Supplementary Note: Side-chain changes in a nanobody modelled against a RelE/ParE family toxin from Bacillus

An aspartate near the end of a helix is the most distinctive residue of the site described here. It belongs to the target, a type II toxin-antitoxin system RelE/ParE family toxin from Bacillus, and several parts of the binder converge on it. In bacteria, toxins of this kind are held in check by a partner antitoxin. The binder is a nanobody of 121 residues. All structures in this note are modelled, and wherever it speaks of an effect on binding, it means a computed prediction and not a measurement.

Target sequence: MNYVVITEYPNLVFDKDFVKLLNAAHSKRAKLELLDSLYRLNRYGLDSMMAGSRLQEKSEGVGILYIQQDNMKLELMIEAKESFLFVRVHSFKREGLEAIRD
Starting nanobody sequence: QVQLVESGGGSVQAGGSLRLSCAASGYLDSNYIVAWFRQAPGKGDERVAVIYRSNGGTNYADSVKGRFTISQDNAKNTVYLQMNSLKPEDTALYYCASRRAGFYSRPYRNWGQGTQVTVSS

The two are predicted to dock like this:
């Protein structure tokens, strides 16, 4: 099973790659923006996040949450499935470090 | 129950503009979400634009970003689709639909009958 539940976010289910990203080193501002986005997603749900323009719907029940803070560019795919919002990393990049990531 | 009626369709040359209207009968409170869909011959339905009535938020399909603008006039209970820089590929039956907002996606329960848009080269 490639999915993880985190106690603080009972409505969300995460893939293992996201958990690695969540634990990775980020600037304080980037980490806070990420945690705030997860809190709001878990509390308010898919439609509220899309109404706020933070989440771009790609298809019915599926959206991309764009998080850009400091040198971090993160895209999370959010999919409504069963009784959960499934969160997985769609892309992750750091400005100025992209060429080193290989 | 809310009824939706589209208008403003027609024929236009490529590069032209059209403005579609989706007039709602009955009350559309702030919990409704209104979207424009299109269906081209031989293709499935595509949602091209959506407006969240609660705060005016919008989203667009990649195929129409920068060219189409969805907006609302609450006094007239009407949602609009401004279509600029039209291409032959935009030829389709355009229709609006509404659904209630939810924690998860919900089905669209109110649908219009559609208005034809034809874009010639």
């Amino acid at each position: 099973m490639n999915y993880v539940v985190i106690t603080e976010y009972p409505n969300l289910v995460f893939d293992k790659d996201f958990v690695k990203l969540l634990n990775a080193a980020h600037s304080k501002r980037a980490k806070l923006e990420l945690l705030d986005s997860l809190y709001r997603l878990n509390r308010y749900g898919l439609d509220s996040m899309m109404a706020g323009s933070r989440l771009q719907e790609k298809s019915e029940g599926v959206g991309i949450l764009y998080i850009q803070q400091d040198n971090m560019k993160l895209e999370l795919m959010i999919e409504a499935k069963e009784s959960f919002l499934f969160v997985r990393v769609h892309s992750f990049k750091r400005e100025g470090l992209e060429a080193i990531r290989d | 129950q809310v009824q939706l009626v589209e208008s403003g369709g027609g024929s236009v040359q490529a590069g032209g503009s059209l403005r579609l209207s989706c007039a709602a009968s009955g009350y559309l409170d702030s919990n409704y979400i209104v979207a424009w869909f299109r269906q081209a011959p031989g293709k499935g339905d595509e949602r091209v634009a959506v407006i969240y009535r609660s705060n005016g938020g919008t989203n667009y399909a990649d195929s129409v970003k920068g060219r189409f603008t969805i907006s609302q006039d609450n006094a007239k209970n009407t949602v609009y689709l401004q279509m600029n820089s039209l291409k032959p590929e935009d030829t389709a039956l355009y229709y609006c639909a509404s659904r209630r907002a939810g924690f998860y996606s919900r089905p669209y329960r109110n649908w219009g009958q559609g208005t034809q848009v034809t874009v010639s080269s």

Both chains are numbered sequentially from their first residue, so the nanobody numbers do not follow an antibody scheme. The central aspartate is target Asp47. In the starting model, binder Arg99 forms a salt bridge with it, the backbone of binder Gly102 hydrogen-bonds to it, and binder Ile33, Tyr52 and Ala101 lie against it. Nearby, target Met50, Ala51 and Gly52 offer a small, mostly nonpolar patch, which binder Tyr52 and Asn55 face. Target Glu57 and Glu60 add negative charge, and binder Arg47 pairs with Glu57. On the other side, binder Phe103 sits among target Asn11, Asn42, Tyr44, Gly45 and Leu85, while binder Tyr104 covers Ala80, Ser83, Phe84 and Leu85. The starting nanobody is the first incumbent, and each design below is compared with the incumbent of its moment.

The first design carries two changes in the third loop (CDR3), tyrosine 104 to threonine and serine 105 to proline. Together they are predicted to be strongly beneficial, and the pair becomes the incumbent. Tyr104 had spread over target Ala80, Ser83, Phe84 and Leu85, with its side chain hydrogen-bonded to the backbone of Ser83. Thr104 keeps only Ala80 and Ser83 and bonds instead to the backbone of Glu82. Ser105 had made little contact, whereas Pro105 rests on target Glu60 and Gly61. Binder Tyr108 also gains a hydrogen bond to Glu60. The new proline contact may contribute, but the pair was changed together and the credit cannot be divided here.

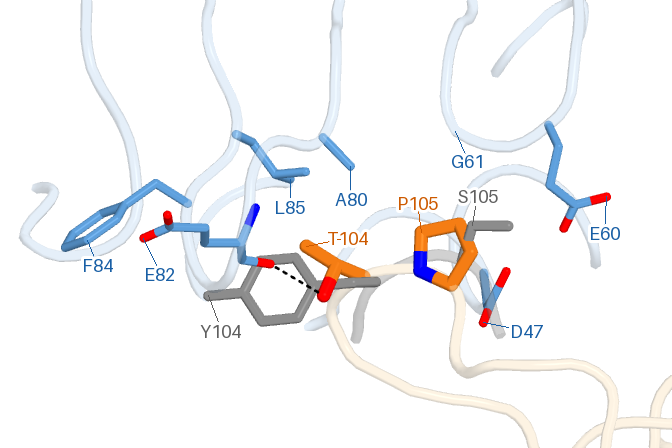
Close-up of tyrosine 104 to threonine and serine 105 to proline, with the old side chains in gray, the new ones in orange, and target residues including Glu60, Gly61, Ala80 and Glu82 in blue. The close-ups each come from a single predicted structure, whose polar contacts are dashed; the text goes by what most predictions agree on, which may be fewer bonds.

The next design changes tyrosine 108 to isoleucine, near the end of the same loop. It underperforms the incumbent in silico by a wide margin and is set aside. Tyr108 had both hydrogen-bonded to target Glu60 and lain against it; Ile108 has no lasting contact with the target, and binder Arg47 loses a salt bridge to Glu60 as well. A purely nonpolar side chain cannot hydrogen-bond to a glutamate, which probably explains the lost bond, though not necessarily the whole size of the fall.

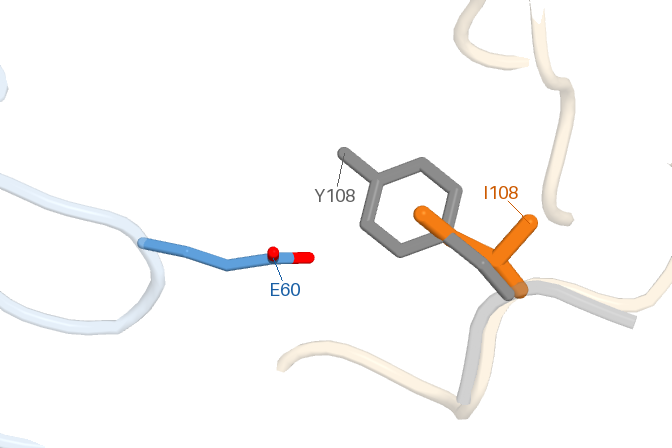
Close-up of tyrosine 108 to isoleucine, with target Glu60.

Isoleucine 33 to tyrosine, in the first loop (CDR1), is combined in the following design with proline 105 to leucine. The combination is predicted to be severely deleterious, and the incumbent stands. Ile33 had been in contact with target Asp47, and Pro105 with Glu60 and Gly61. For the altered design the model settles on no dependable placement, so there are no new contacts to interpret. Nothing here shows which change does the damage.

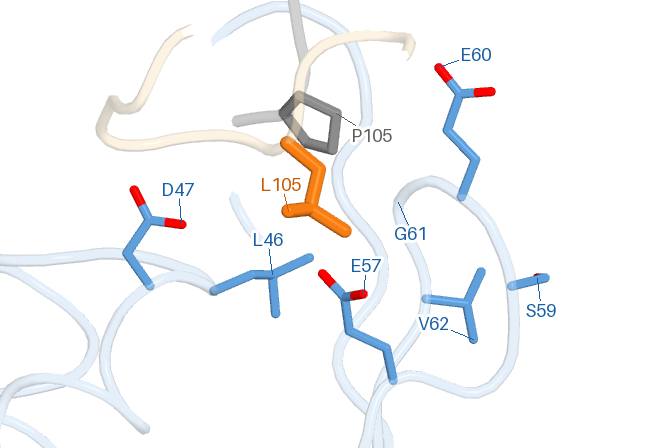
Close-up of proline 105 to leucine, with target residues including Leu46, Asp47, Glu60 and Gly61.

Another design pairs isoleucine 33 to lysine with tyrosine 52 to phenylalanine, the latter in the second loop (CDR2). Its modelled interaction is weaker than the incumbent's, and neither change is kept. Lys33 gives up the contact of Ile33 with Asp47 and forms salt bridges with target Glu57 and Glu60. Phe52 lies on Asp47 and Met50, where Tyr52 had lain on Met50 and Ala51, and binder Ala101 gains contact with Asp47. On paper this looks like an improvement, so the contacts do not explain the result. They do show that added salt bridges in a model need not bring a better prediction.

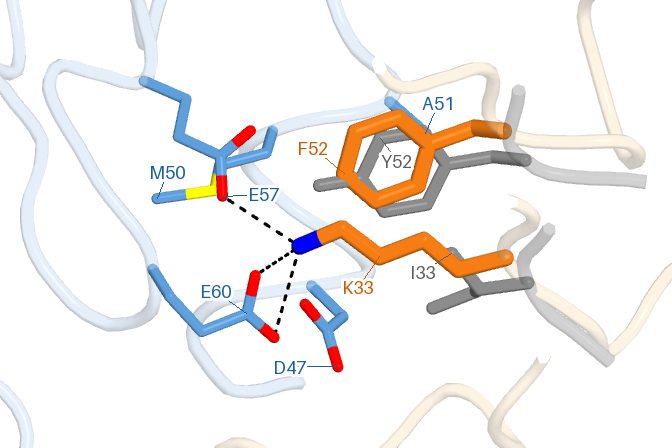
Close-up of tyrosine 52 to phenylalanine and isoleucine 33 to lysine, with target Asp47, Met50, Ala51, Glu57 and Glu60.

Serine 54 to leucine is the only change in the next design. It is predicted to be neutral, and the incumbent is retained. Ser54, also in the second loop, only grazes target Ala51, and Leu54 finds no lasting contact at all. With so little interface at this position before or after, a flat outcome is unsurprising.

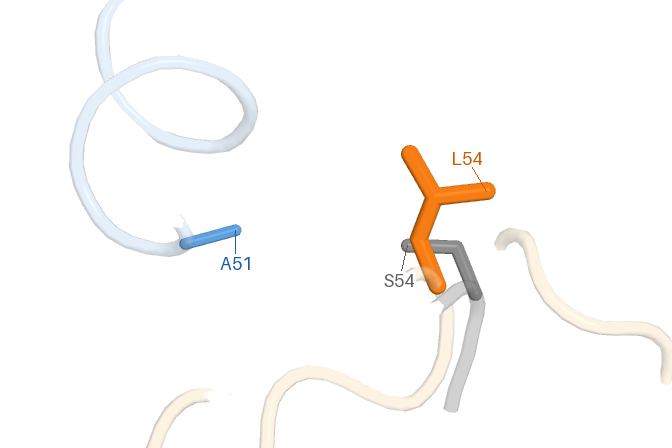
Close-up of serine 54 to leucine, with target Ala51.

In the third loop, glycine 102 to asparagine is predicted to be very harmful, and the change is dropped. The listed contact is the same in both models: a hydrogen bond from the backbone of residue 102 to target Asp47. Contacts alone therefore do not account for the loss. One plausible inference concerns size, since glycine has no side chain and asparagine must fit one into the same place.

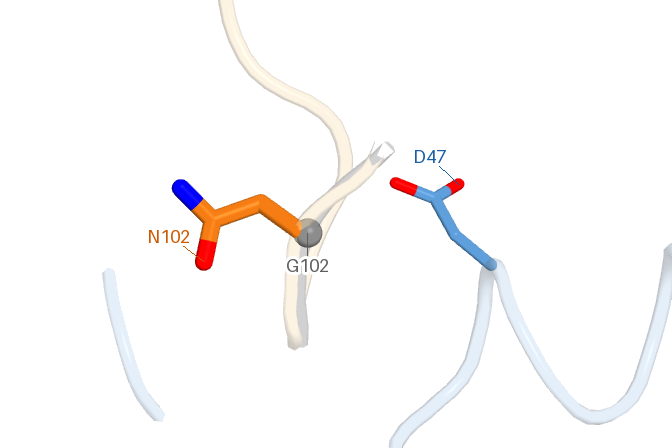
Close-up of glycine 102 to asparagine, with target Asp47.

Proline 105 to serine restores the starting residue at that position while leaving Thr104 in place. The design underperforms the incumbent in silico, and Pro105 stays. Ser105 hydrogen-bonds to target Glu60, but the proline's contact with Glu60 and Gly61 disappears. A likely reason is that serine is smaller and more polar, and offers less nonpolar surface. Because this is a single change, it indicates that proline is favoured over serine beside Thr104.

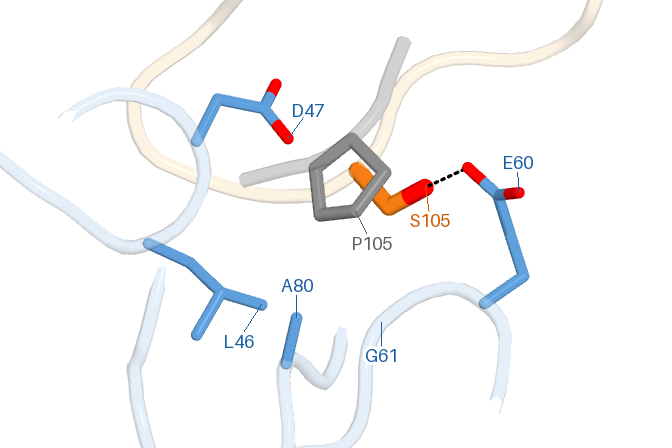
Close-up of proline 105 to serine, with target residues including Leu46, Glu60, Gly61 and Ala80.

Phenylalanine 103 to glycine follows, and it is predicted to be strongly deleterious. The incumbent keeps its phenylalanine. Phe103 touches target Asn11, Asn42, Tyr44, Gly45 and Leu85, and its backbone bonds with that of Leu46. With Gly103 the model gives no trustworthy placement. Glycine removes the entire aromatic side chain, so the loss of its broad contact is the probable cause.

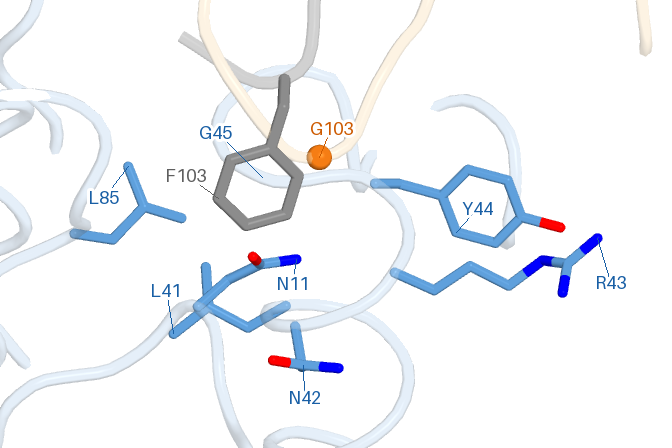
Close-up of phenylalanine 103 to glycine, with target residues including Asn11, Asn42, Tyr44, Gly45 and Leu85.

Back at the neighbouring position, glycine 102 to phenylalanine also does far worse than the incumbent in silico, and Gly102 is kept. The backbone hydrogen bond to target Asp47 can no longer be relied on, as the model does not converge on a placement. Phenylalanine is much bulkier than glycine, which again fits the idea that this spot has little room for a side chain.

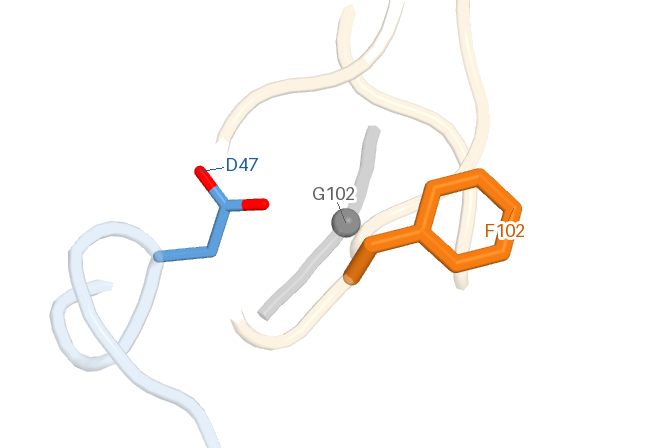
Close-up of glycine 102 to phenylalanine, with target Asp47.

Two second-loop changes, tyrosine 52 to alanine and serine 54 to arginine, make up the next design. The prediction is sharply harmful, and both are discarded. Tyr52 had covered target Met50 and Ala51, while Ser54 had contributed almost nothing. No reliable placement emerges for the new pair. Alanine is too small to replace the tyrosine's surface, which may matter most, but Arg54 was never examined apart from it.

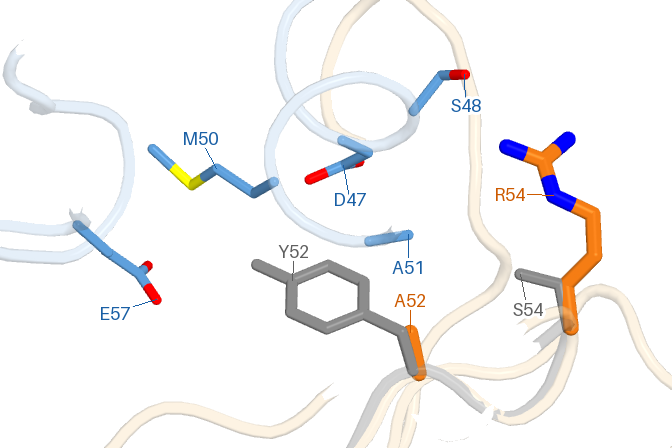
Close-up of tyrosine 52 to alanine and serine 54 to arginine, with the variant laid onto the earlier design's pose and target residues including Asp47, Met50, Ala51 and Glu57.

Tyrosine 52 to aspartate is joined in another design by glycine 57 to serine. This one, too, is predicted to be far worse than the incumbent, which remains unchanged. The nanobody now sits differently on the target: Asp52 forms a salt bridge with target Arg43 and contacts and hydrogen-bonds to Tyr44, and Ser57 only skims Arg40 and Tyr44. The original site around residue 52 is rich in negative charge, with Asp47 and Glu57 close by, so a negative side chain may be unwelcome there. The share of Ser57 is unknown.

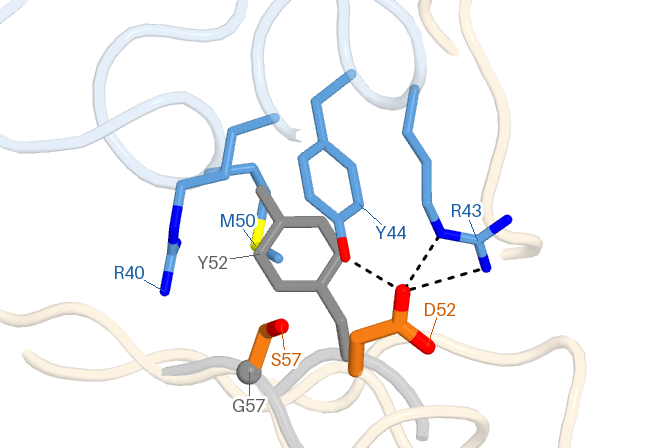
Close-up of tyrosine 52 to aspartate and glycine 57 to serine, with the old binder laid onto the new pose and target Arg40, Arg43, Tyr44 and Met50.

With tyrosine 52 to tryptophan as its sole change, the next design outperforms the incumbent in silico and replaces it. Tyr52 had lain on target Met50 and Ala51. Trp52 hydrogen-bonds to Asp47 and lies against Asp47, Met50 and Glu57, and binder Ala101 now touches Asp47 too. Tryptophan is a larger aromatic that can still hydrogen-bond, which probably suits a site where nonpolar and acidic residues adjoin.

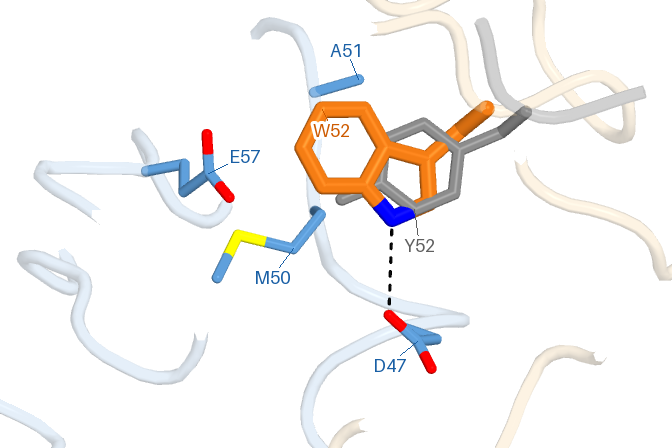
Close-up of tyrosine 52 to tryptophan, with target Asp47, Met50, Ala51 and Glu57.

One design changes tryptophan 52 back to tyrosine and phenylalanine 103 to tryptophan. The modelled interaction becomes much weaker, so Trp52 and Phe103 both stay. Tyr52 returns to Met50 and Ala51, without the bond to Asp47. Trp103 keeps the contacts of Phe103 and adds target Phe84 and a side-chain hydrogen bond to the backbone of Asn42, yet binder Thr104 loses its bond to the backbone of Glu82 and its contact with Ser83. The reversal at 52 should cost something by itself. The larger ring at 103 may add to the harm by disturbing its neighbour, but the two effects are not separated.

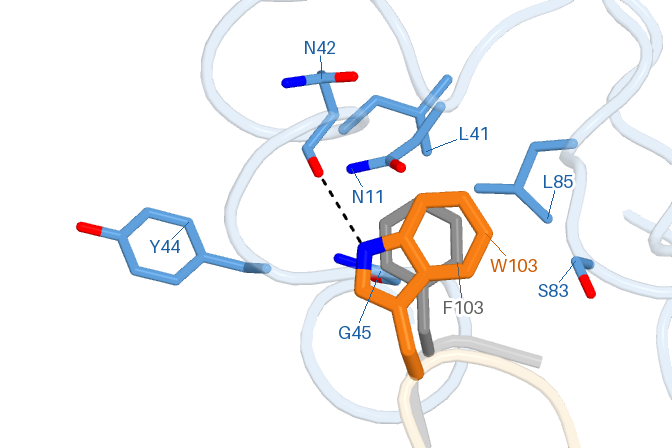
Close-up of phenylalanine 103 to tryptophan, with target residues including Asn11, Asn42, Tyr44, Gly45 and Leu85.

Isoleucine 33 to valine appears together with tyrosine 108 to arginine in the design that follows. It is predicted to be severely harmful, and the incumbent is untouched. Ile33 had met target Asp47 and Tyr108 had bonded to Glu60; no dependable arrangement replaces them. Valine is only slightly smaller than isoleucine, but with both positions altered the blame cannot be assigned.

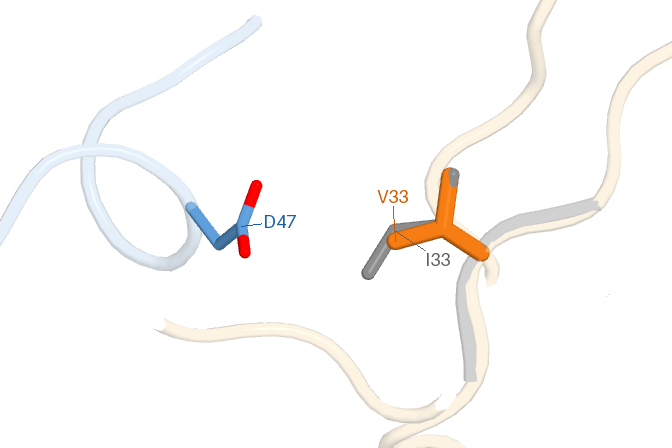
Close-up of isoleucine 33 to valine, with the variant laid onto the earlier design's pose and target Asp47.

Asparagine 55 to methionine, in the second loop, is predicted to be beneficial, and Met55 joins the incumbent. Asn55 had rested on target Ala51; Met55 reaches both Ala51 and Gly52. The backbone of binder Gly57 gains a hydrogen bond with that of Ala51, while Tyr108 gives up its hydrogen bond to Glu60 and most of its contact there. The longer, nonpolar methionine probably matches this small nonpolar patch better than polar asparagine.

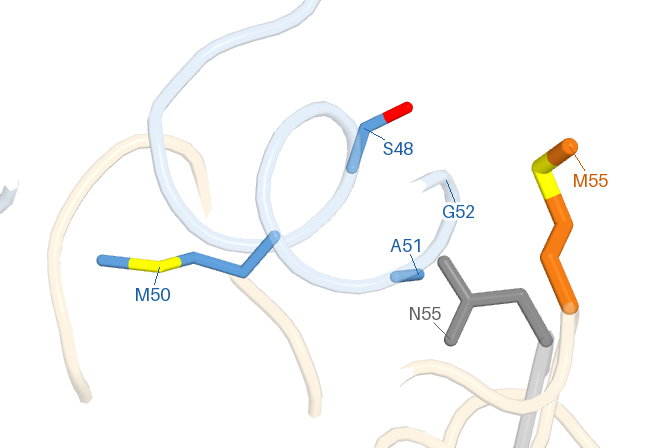
Close-up of asparagine 55 to methionine, with target Ser48, Met50, Ala51 and Gly52.

Tyrosine 108 to arginine then comes alone. It falls far below the incumbent in silico, and Tyr108 remains. Tyr108 now only brushes target Glu60, and a positive arginine might seem a natural partner for that glutamate, but the model offers no credible placement. The contacts leave the size of this drop unexplained.

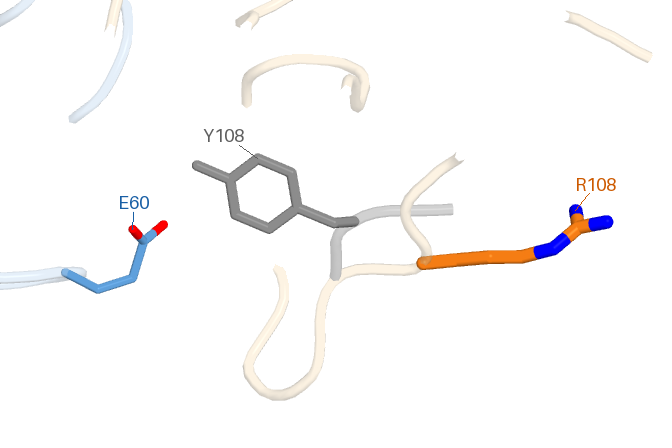
Close-up of tyrosine 108 to arginine, with the variant laid onto the earlier design's pose and target Glu60.

The last design changes phenylalanine 103 to threonine, and it is predicted to be strongly deleterious; Phe103 is retained. Its contacts with target Asn11, Asn42, Tyr44, Gly45 and Leu85 have no dependable successor. Threonine is small and not aromatic, so it probably cannot fill the same space.

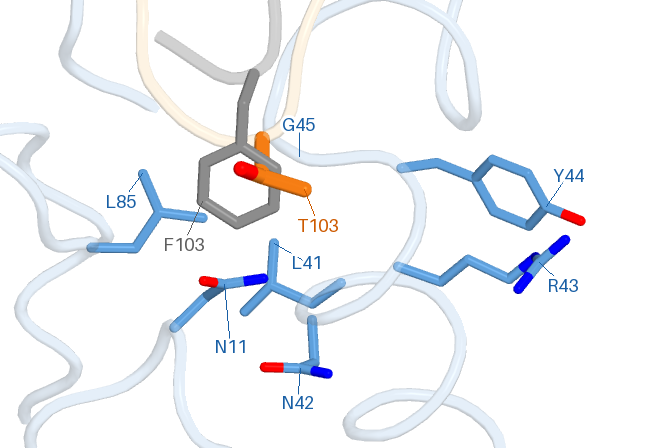
Close-up of phenylalanine 103 to threonine, with target residues including Asn11, Asn42, Tyr44, Gly45 and Leu85.

The best design overall is therefore the incumbent carrying Trp52, Met55, Thr104 and Pro105, predicted to be far better than the starting nanobody.

Final nanobody sequence: QVQLVESGGGSVQAGGSLRLSCAASGYLDSNYIVAWFRQAPGKGDERVAVIWRSMGGTNYADSVKGRFTISQDNAKNTVYLQMNSLKPEDTALYYCASRRAGFTPRPYRNWGQGTQVTVSS

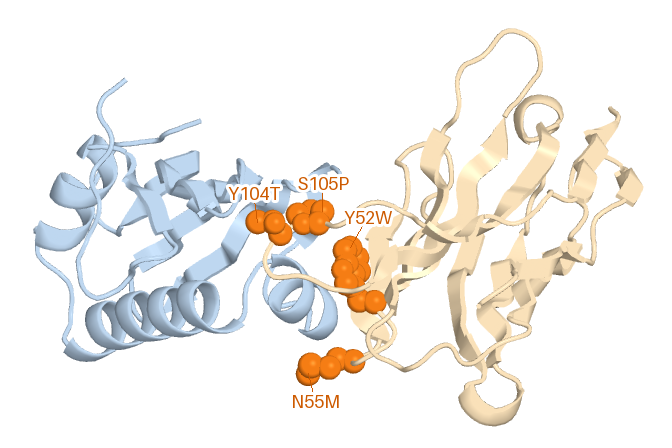
The whole final complex, with the target in pale blue, the binder in pale orange, and the side chains that differ from the start as orange spheres.

Taken together, the predictions favor a binder that surrounds target Asp47 with varied contacts. In the final model, Arg99 forms salt bridges with Asp47 and Glu60, Trp52 hydrogen-bonds to Asp47, and the backbone of Gly102 does the same. Arg47 and Asn59 engage Glu57. Neither arginine was varied, nor was Asn59, so their importance is inferred from contacts alone.

Position 52 wants a large aromatic residue, with tryptophan favoured over tyrosine in a direct comparison. Phenylalanine, alanine and aspartate all appear in losing designs, though each came with another change. Position 55 favors nonpolar methionine over asparagine against Ala51 and Gly52. Position 103 wants phenylalanine: glycine and threonine are each strongly disfavored alone, and tryptophan is doubtful. Position 102 should stay glycine, since both a modest and a bulky side chain are predicted to be very harmful.

Beside Thr104, proline is preferred to serine at 105; threonine's own share of the first gain remains unsettled. Tyr108 is best left alone, even though its final contact is faint, because isoleucine and arginine each fail badly in silico. Ile33 is a cautious choice to keep, as its replacements were only ever seen in combinations. Position 54 matters little, at least for leucine. The main things to avoid are side chains at 102, small residues at 103, and the assumption that an extra salt bridge or hydrogen bond must improve the prediction.